The binder covers the C-terminal tail of the CRISPR-associated endoribonuclease Cas2 from Acidithiobacillaceae, a stretch in which an aspartate is followed by aromatic and aliphatic side chains. Every structure and outcome described here comes from computation, and no binding has been measured.

Target sequence: MLIVVTYDIASDRARNRVAKLLLGWGERVQKSVYECRIDTPSQWLALREKVAKHLDVETDTVRYYSLCDADRVEISTDGYQEYREESDFYLL

Starting binder, a minibinder of 68 residues: NSPAFELVPLPLEGGGEAHFLVPRASFKDPERFDRAVAKLRKLSELSPSERAAAVEIFREVRKEILAQ

Modelled complex:
């Protein structure tokens, strides 16, 4: 399944740590937006727990959107895509 | 020309299916297609025969897209 992760993290250190963590699970598609492939419930819980360790509950927010296969194929992009990784395809 | 994706299924040897989400540009641009094939040949998630099947499925989808 595809999880879209968006965040608003105040600390540069925390933001960089979350960004590096998310690259282990997926691809950066915008400055603070990642598309992560999560295959199991245990992977899902591990991601949530690891991200939460870096967050300040008074200033930071992370949002997670679960997309099924039908929702994935309806994703559209306009304009310039400056954070595009090498993405010739994605294995779901 | 809107950016679009193709959802490409691959039957797995153990049963079930894997799915690829593929930008249509990866099929239309020859250099991107060659890179996609090279990446498919190295996918550790698939067996060697599944990798070969994925390459053939990508080529068939490409033929259909280019014929449009």
């Amino acid at each position: 399944m595809l999880i879209v992760v968006t965040y608003d993290i105040a600390s540069d250190r925390a933001r960089n740590r979350v960004a590096k963590l998310l690259l282990g699970w997926g691809e950066r598609v915008q400055k603070s937006v990642y598309e992560c492939r999560i295959d199991t419930p245990s992977q899902w819980l591990a991601l949530r727990e690891k991200v939460a360790k870096h967050l300040d509950v008074e200033t930071d927010t992370v949002r997670y959107y679960s997309l099924c296969d039908a929702d994935r194929v309806e994703i559209s992009t306009d304009g310039y895509q400056e954070y595009r990784e090498e993405s010739d395809f994605y294995l779901l | 020309n809107s950016p679009a994706f193709e959802l490409v299924p691959l039957p797995l040897e153990g049963g079930g299916e894997a799915h690829f989400l593929v930008p249509r540009a990866s099929f239309k641009d020859p250099e991107r297609f060659d890179r996609a094939v090279a990446k498919l040949r190295k996918l550790s998630e698939l067996s060697p025969s599944e990798r070969a099947a994925a390459v053939e499925i990508f080529r068939e989808v490409r033929k259909e897209i280019l014929a449009q």

At the start, the binder's second strand pairs with this tail: His19 and Leu21 form backbone hydrogen bonds with target Leu92 and Tyr90. Binder Phe20, Val22, Ala36, Lys39, Leu40, Leu43 and Phe58 surround target Phe89, while binder Arg32 and Arg35 form salt bridges with target Asp88. Each trial is compared with the baseline, the best design so far.

## Trial 1: the strand and second helix

The changes are A18V, F20Y and L40M, and the prediction is greatly reduced binding. In the baseline, binder Ala18 grazes target Leu91, Phe20 rests against Phe89 and Leu91, and Leu40 meets Phe89. The variant cannot be placed reliably on the target. An added hydroxyl and altered side-chain shapes may disturb this nonpolar cluster, but no single change can be blamed.

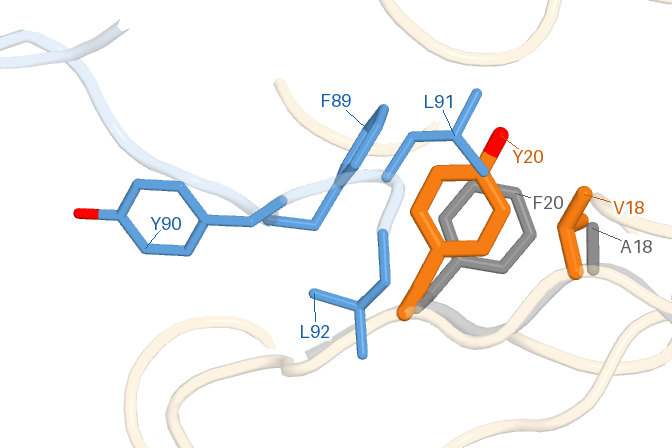
F20Y and A18V overlaid on the baseline pose near target Phe89 to Leu92, with old side chains gray, new ones orange and target residues blue. The close-ups each come from a single predicted structure, whose polar contacts are dashed; some don't hold up in repeat predictions, and the text doesn't count them.

## Trial 2: position 36

After A36L, the modelled interface is plausibly less stable. Binder Ala36, on the second helix, lies against target Phe89, and with leucine no dependable binding geometry emerges. Alanine offers only a methyl group, so the likely explanation is that leucine needs more room than the ring leaves.

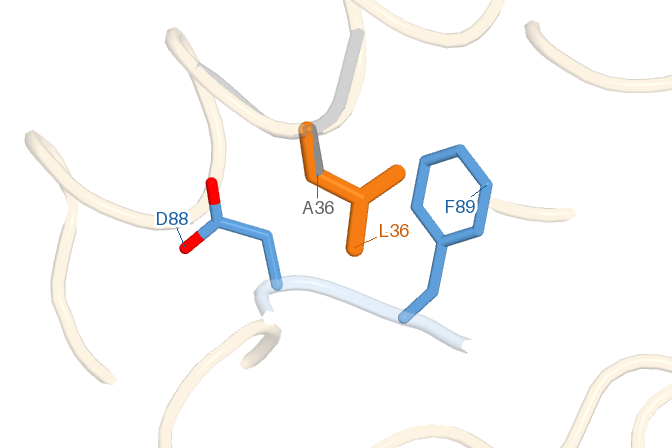
A36L overlaid on the baseline pose, with target Asp88 and Phe89.

## Trial 3: the second and third helices

Introducing R32K, R35P and F58L lowers the predicted affinity. Both binder arginines pair with target Asp88 in the baseline, and Phe58 contacts Phe89; the variant's placement is uncertain. Lysine keeps the charge, but proline removes one and tends to disrupt helices, while leucine gives up an aromatic ring. Their separate effects are unresolved.

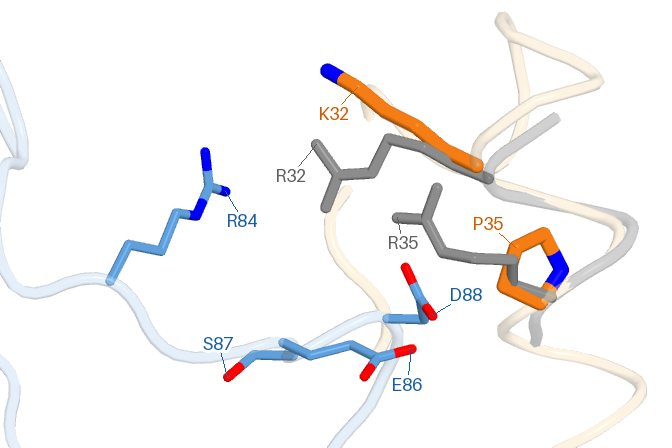
R32K and R35P overlaid on the baseline pose, with target Arg84, Glu86, Ser87 and Asp88.

## Trial 4: positions 20, 40 and 58

Taken together, F20Y, L40Q and F58A appear to strongly disfavor binding in the prediction. All three original binder residues touch target Phe89, and the variant finds no convincing fit. Adding polar groups while cutting away a large ring probably leaves a poor pocket for a hydrophobic guest.

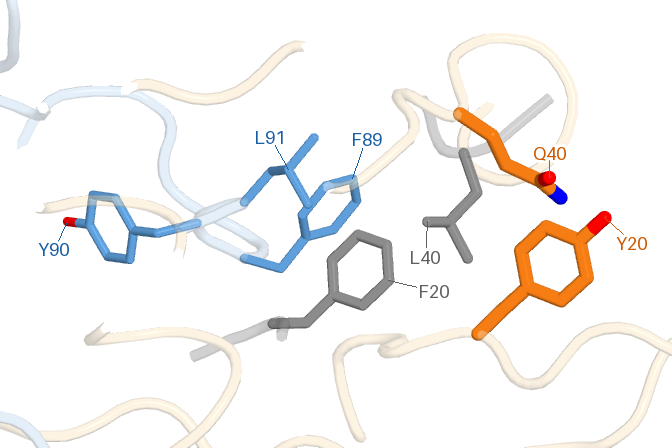
F20Y and L40Q overlaid on the baseline pose, with target Phe89, Tyr90 and Leu91.

## Trial 5: position 4

With A4K, the binder is predicted to hold the target more firmly. Neither alanine nor lysine at this position in the N-terminal loop makes a lasting contact with the target. Elsewhere, binder Lys39 gains a salt bridge with target Asp88, but the local contacts do not explain the gain. A4K enters the baseline.

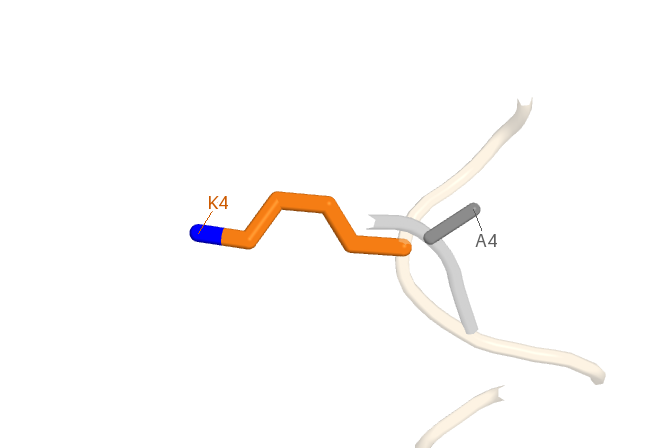
A4K, with the old binder overlaid on the new pose and no target residue near enough to draw.

## Trial 6: position 35

The change is R35L, and the prediction is reduced binding. Binder Arg35 lies against target Asp88 and pairs with its charge, whereas leucine only brushes it. The binder shifts, losing Ser26's packing and Lys39's salt bridge with the same aspartate. In this arrangement, a purely nonpolar side chain seems a poor neighbor for the carboxylate. The baseline keeps arginine.

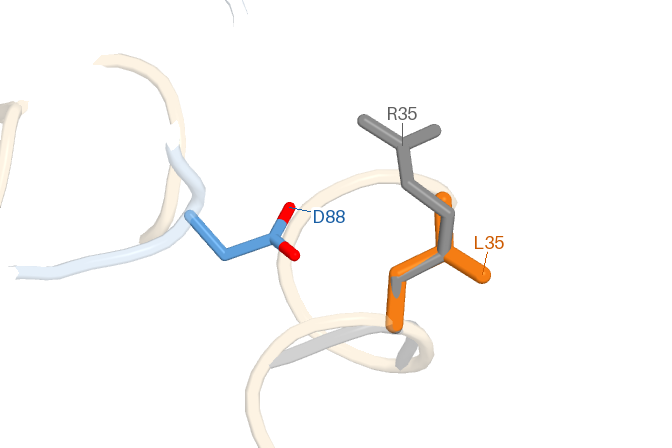
R35L beside target Asp88, with the old binder overlaid on the new pose.

## Trial 7: position 21

After L21Q, the modelled interface is plausibly more stable. Binder Leu21 makes nonpolar contacts with target Leu23 and Leu92. Glutamine retains the Leu92 contact and the backbone bond to Tyr90, and adds hydrogen bonds to target Arg84 and the backbone of Leu23 and Gly26. Its amide can both donate and accept, which probably suits these polar groups.

The binder settles differently: its Asn1 reaches target Ser42 and its Pro3 meets Gly24, although the Lys39 salt bridge disappears. L21Q is carried forward.

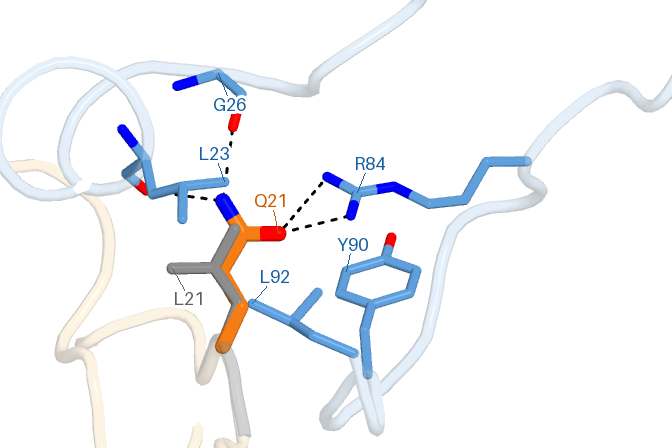
L21Q near target Leu23, Gly26, Arg84, Tyr90 and Leu92, with the old binder overlaid on the new pose.

## Trial 8: positions 6, 19 and 35

Introducing E6L, H19V and R35H raises the predicted affinity. Binder position 6 makes no persistent target contact before or after. Val19 preserves the backbone bond to target Leu92, and His35 gives up the salt bridge with Asp88, while binder Phe5 gains contact with target Gly26.

Valine's preference for strands may help, but the credit cannot be divided. Evidently the Arg35 salt bridge is dispensable in this setting. All three changes join the baseline.

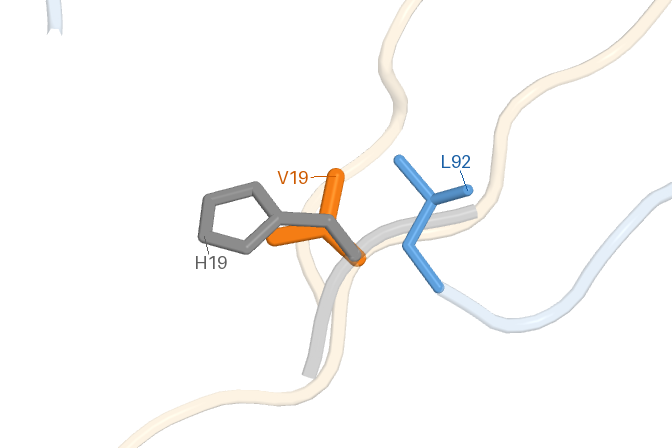
H19V beside target Leu92.

## Trial 9: position 39

Taken on its own, K39S appears binding-neutral in the prediction. Binder Lys39 hydrogen-bonds to target Ser87 and touches Phe89; serine keeps only the Phe89 contact. Binder Lys4 also loses its packing against target Arg37. These lost contacts seem to contribute little, and the baseline retains Lys39.

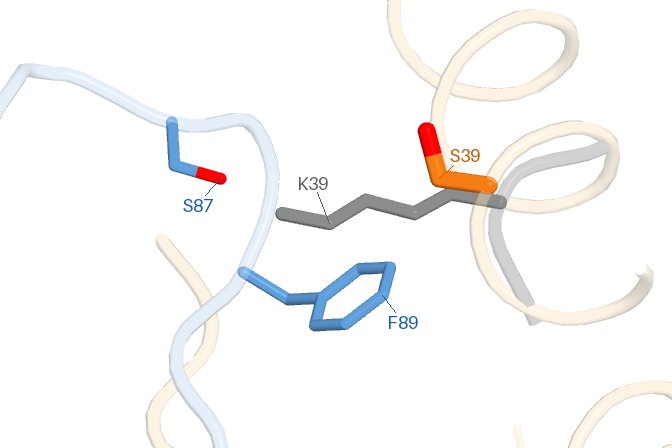
K39S with target Ser87 and Phe89.

## Trial 10: position 36

With A36L, now made in the current baseline, the binder is predicted to hold the target far less firmly. Binder Ala36 still sits against target Phe89, and leucine again leaves the complex without a reliable arrangement. The same direction of effect in two backgrounds supports the inference that space here is tight.

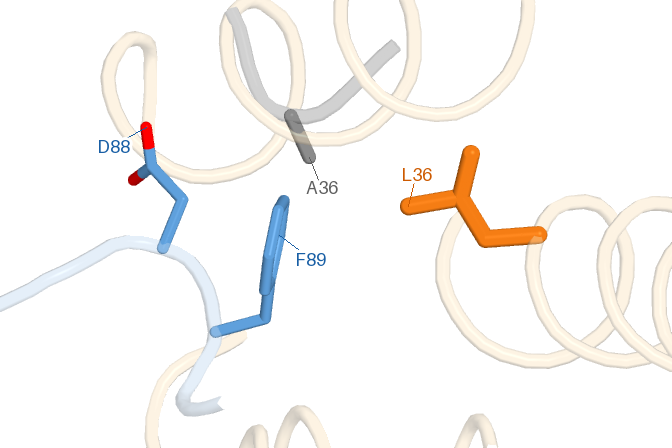
A36L overlaid on the baseline pose, beside target Asp88 and Phe89.

## Trial 11: position 21

The change is Q21L, and the prediction is sharply reduced binding. Leucine keeps the backbone bond to target Tyr90 and packs against Tyr90 and Leu92, but cannot supply glutamine's hydrogen bonds to Leu23, Gly26 and Arg84. The binder moves, and its Asn1 and Pro3 lose target Ser42 and Gly24. This mirrors trial 7, suggesting that Gln21 helps position the N-terminal segment.

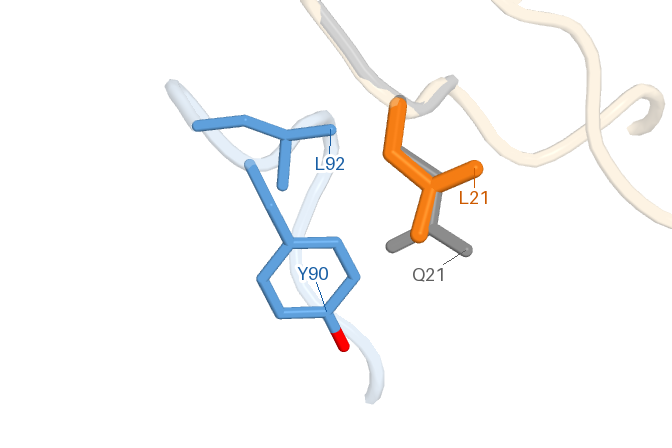
Q21L near target Tyr90 and Leu92, with the old binder overlaid on the new pose.

## Trial 12: positions 2, 26 and 40

After S2L, S26T and L40Y, the modelled interface is plausibly much less stable. Binder position 2 skims target Trp25 either way. Thr26 loses serine's hydrogen bond to the Asp88 backbone, and Tyr40 loses leucine's contact with Phe89.

The strand pairing slips: binder Val19 bonds to target Tyr90 instead of Leu92, which Glu17 takes over. Crowding by tyrosine or threonine could be responsible, though neither is tested alone.

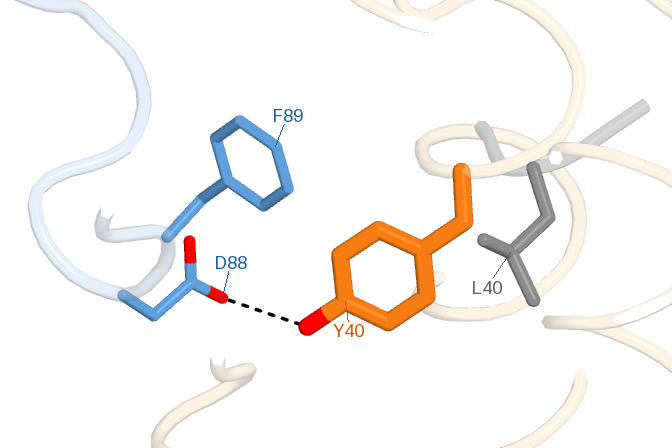
L40Y with target Asp88 and Phe89.

## Trial 13: positions 22, 40 and 58

Introducing V22I, L40I and F58W lowers the predicted affinity. All three binder positions contact target Phe89 both before and after, so the contacts alone do not explain the decline. The side chains remain hydrophobic, and their added bulk or different branching may simply fit less well.

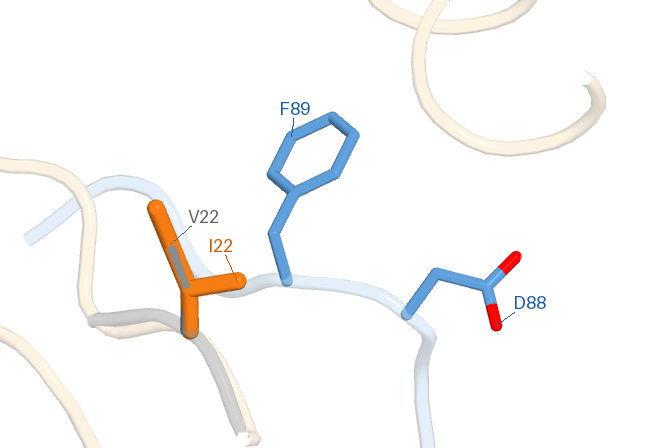
V22I with target Asp88 and Phe89.

## Trial 14: positions 4, 20 and 45

Taken together, K4R, F20K and E45L appear to strongly disfavor binding in the prediction. Binder Lys4 now bonds to the backbone of target Gly24, lies against Trp25 and Arg37, and pairs with Asp39; arginine preserves all of this. Lys20 abandons phenylalanine's contact with target Leu91 and forms a salt bridge with Asp88, while position 45 moves from Leu91 to Phe89.

The binder shifts, losing the bonds from Val19 to target Leu92 and from Gln21 to Arg84. A charge in the nonpolar cluster is a reasonable suspect, but is not isolated.

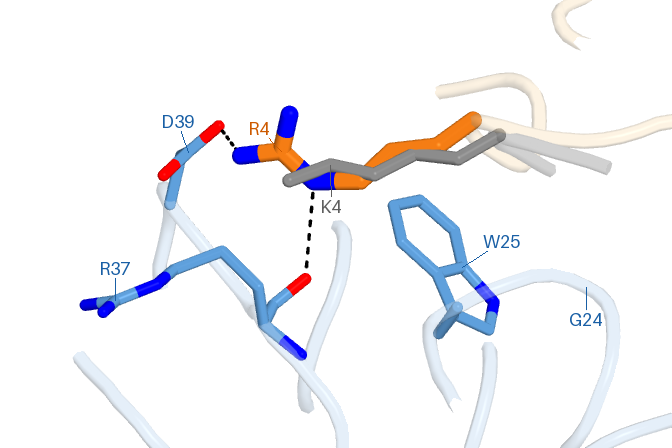
K4R with target Gly24, Trp25, Arg37 and Asp39.

## Trial 15: position 3

With P3V, the binder is predicted to hold the target far less firmly. Binder Pro3 rests on target Gly24 and Trp25, whereas valine has no consistent partner. The pose changes, with binder Asn1 losing its packing on Ser42 and Lys4 losing Gly24 and Trp25. New contacts with target Glu86 and Asp88 do not compensate. Proline's rigid ring probably holds this loop in a shape that fits the target.

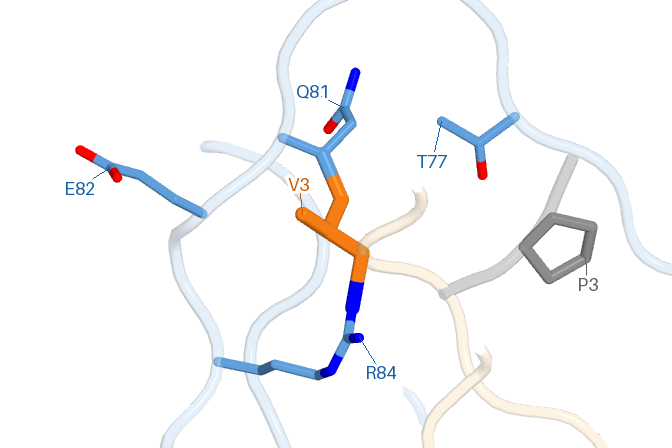
P3V near target Thr77, Gln81, Glu82 and Arg84, with the old binder overlaid on the new pose.

## Trial 16: position 2

The change is S2L, and the prediction is essentially unaltered binding. Serine and leucine at this binder position both make only glancing contact with target Trp25. This suggests that the loss in trial 12 comes mainly from the other changes. The baseline keeps Ser2.

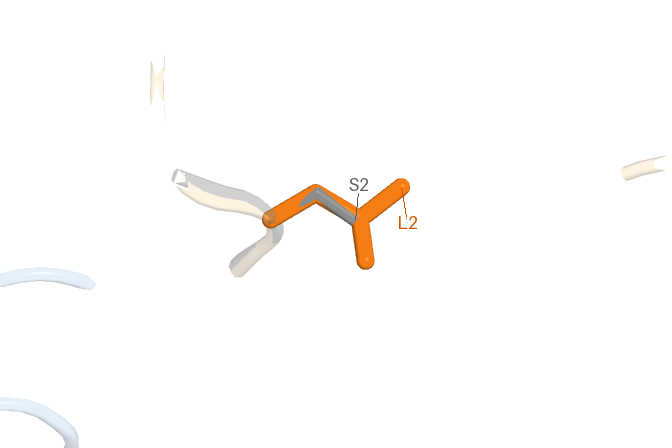
S2L, with no target residue near enough to draw.

## What the predictions favor

The best design is the baseline from trial 8, carrying A4K, E6L, H19V, L21Q and R35H. It is predicted to bind far better than the starting binder, with a confidently modelled interface.

Final sequence: NSPKFLLVPLPLEGGGEAVFQVPRASFKDPERFDHAVAKLRKLSELSPSERAAAVEIFREVRKEILAQ

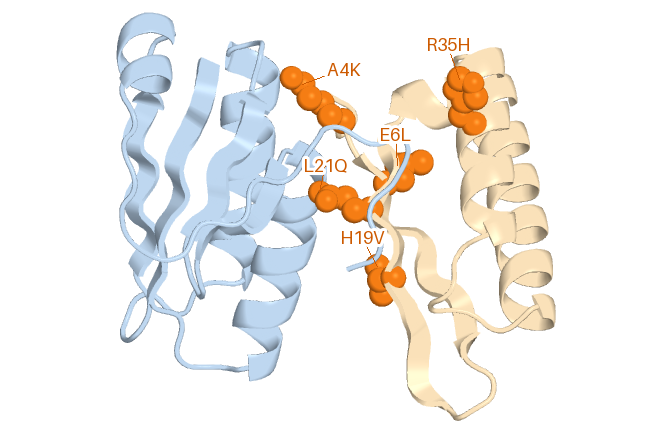
The final complex, with the target pale blue, the binder pale orange and side chains that differ from the start as orange spheres.

The predictions favor a closely fitted, largely nonpolar pocket for target Phe89, built from binder Phe20, Val22, Leu40 and Phe58, with a small alanine at 36. Beside it, binder positions 19 and 21 pair with the backbone of target Leu92 and Tyr90. Position 21 favors glutamine over leucine, probably because its amide links the tail region to target Leu23 and Gly26.

At the N-terminus, the favored arrangement places binder Pro3 and Phe5 against target Gly24 and Trp25, with a positive side chain at 4 facing Asp39. Binder Ser26 and Arg32 engage target Asp88, while positions 2 and 39 tolerate the substitutions tried.

The predictions argue against leucine at 21, 35 or 36 and valine at 3. They also disfavor the combinations that resize the Phe89 pocket or add polar groups to it, even when every contact survives or a new salt bridge appears.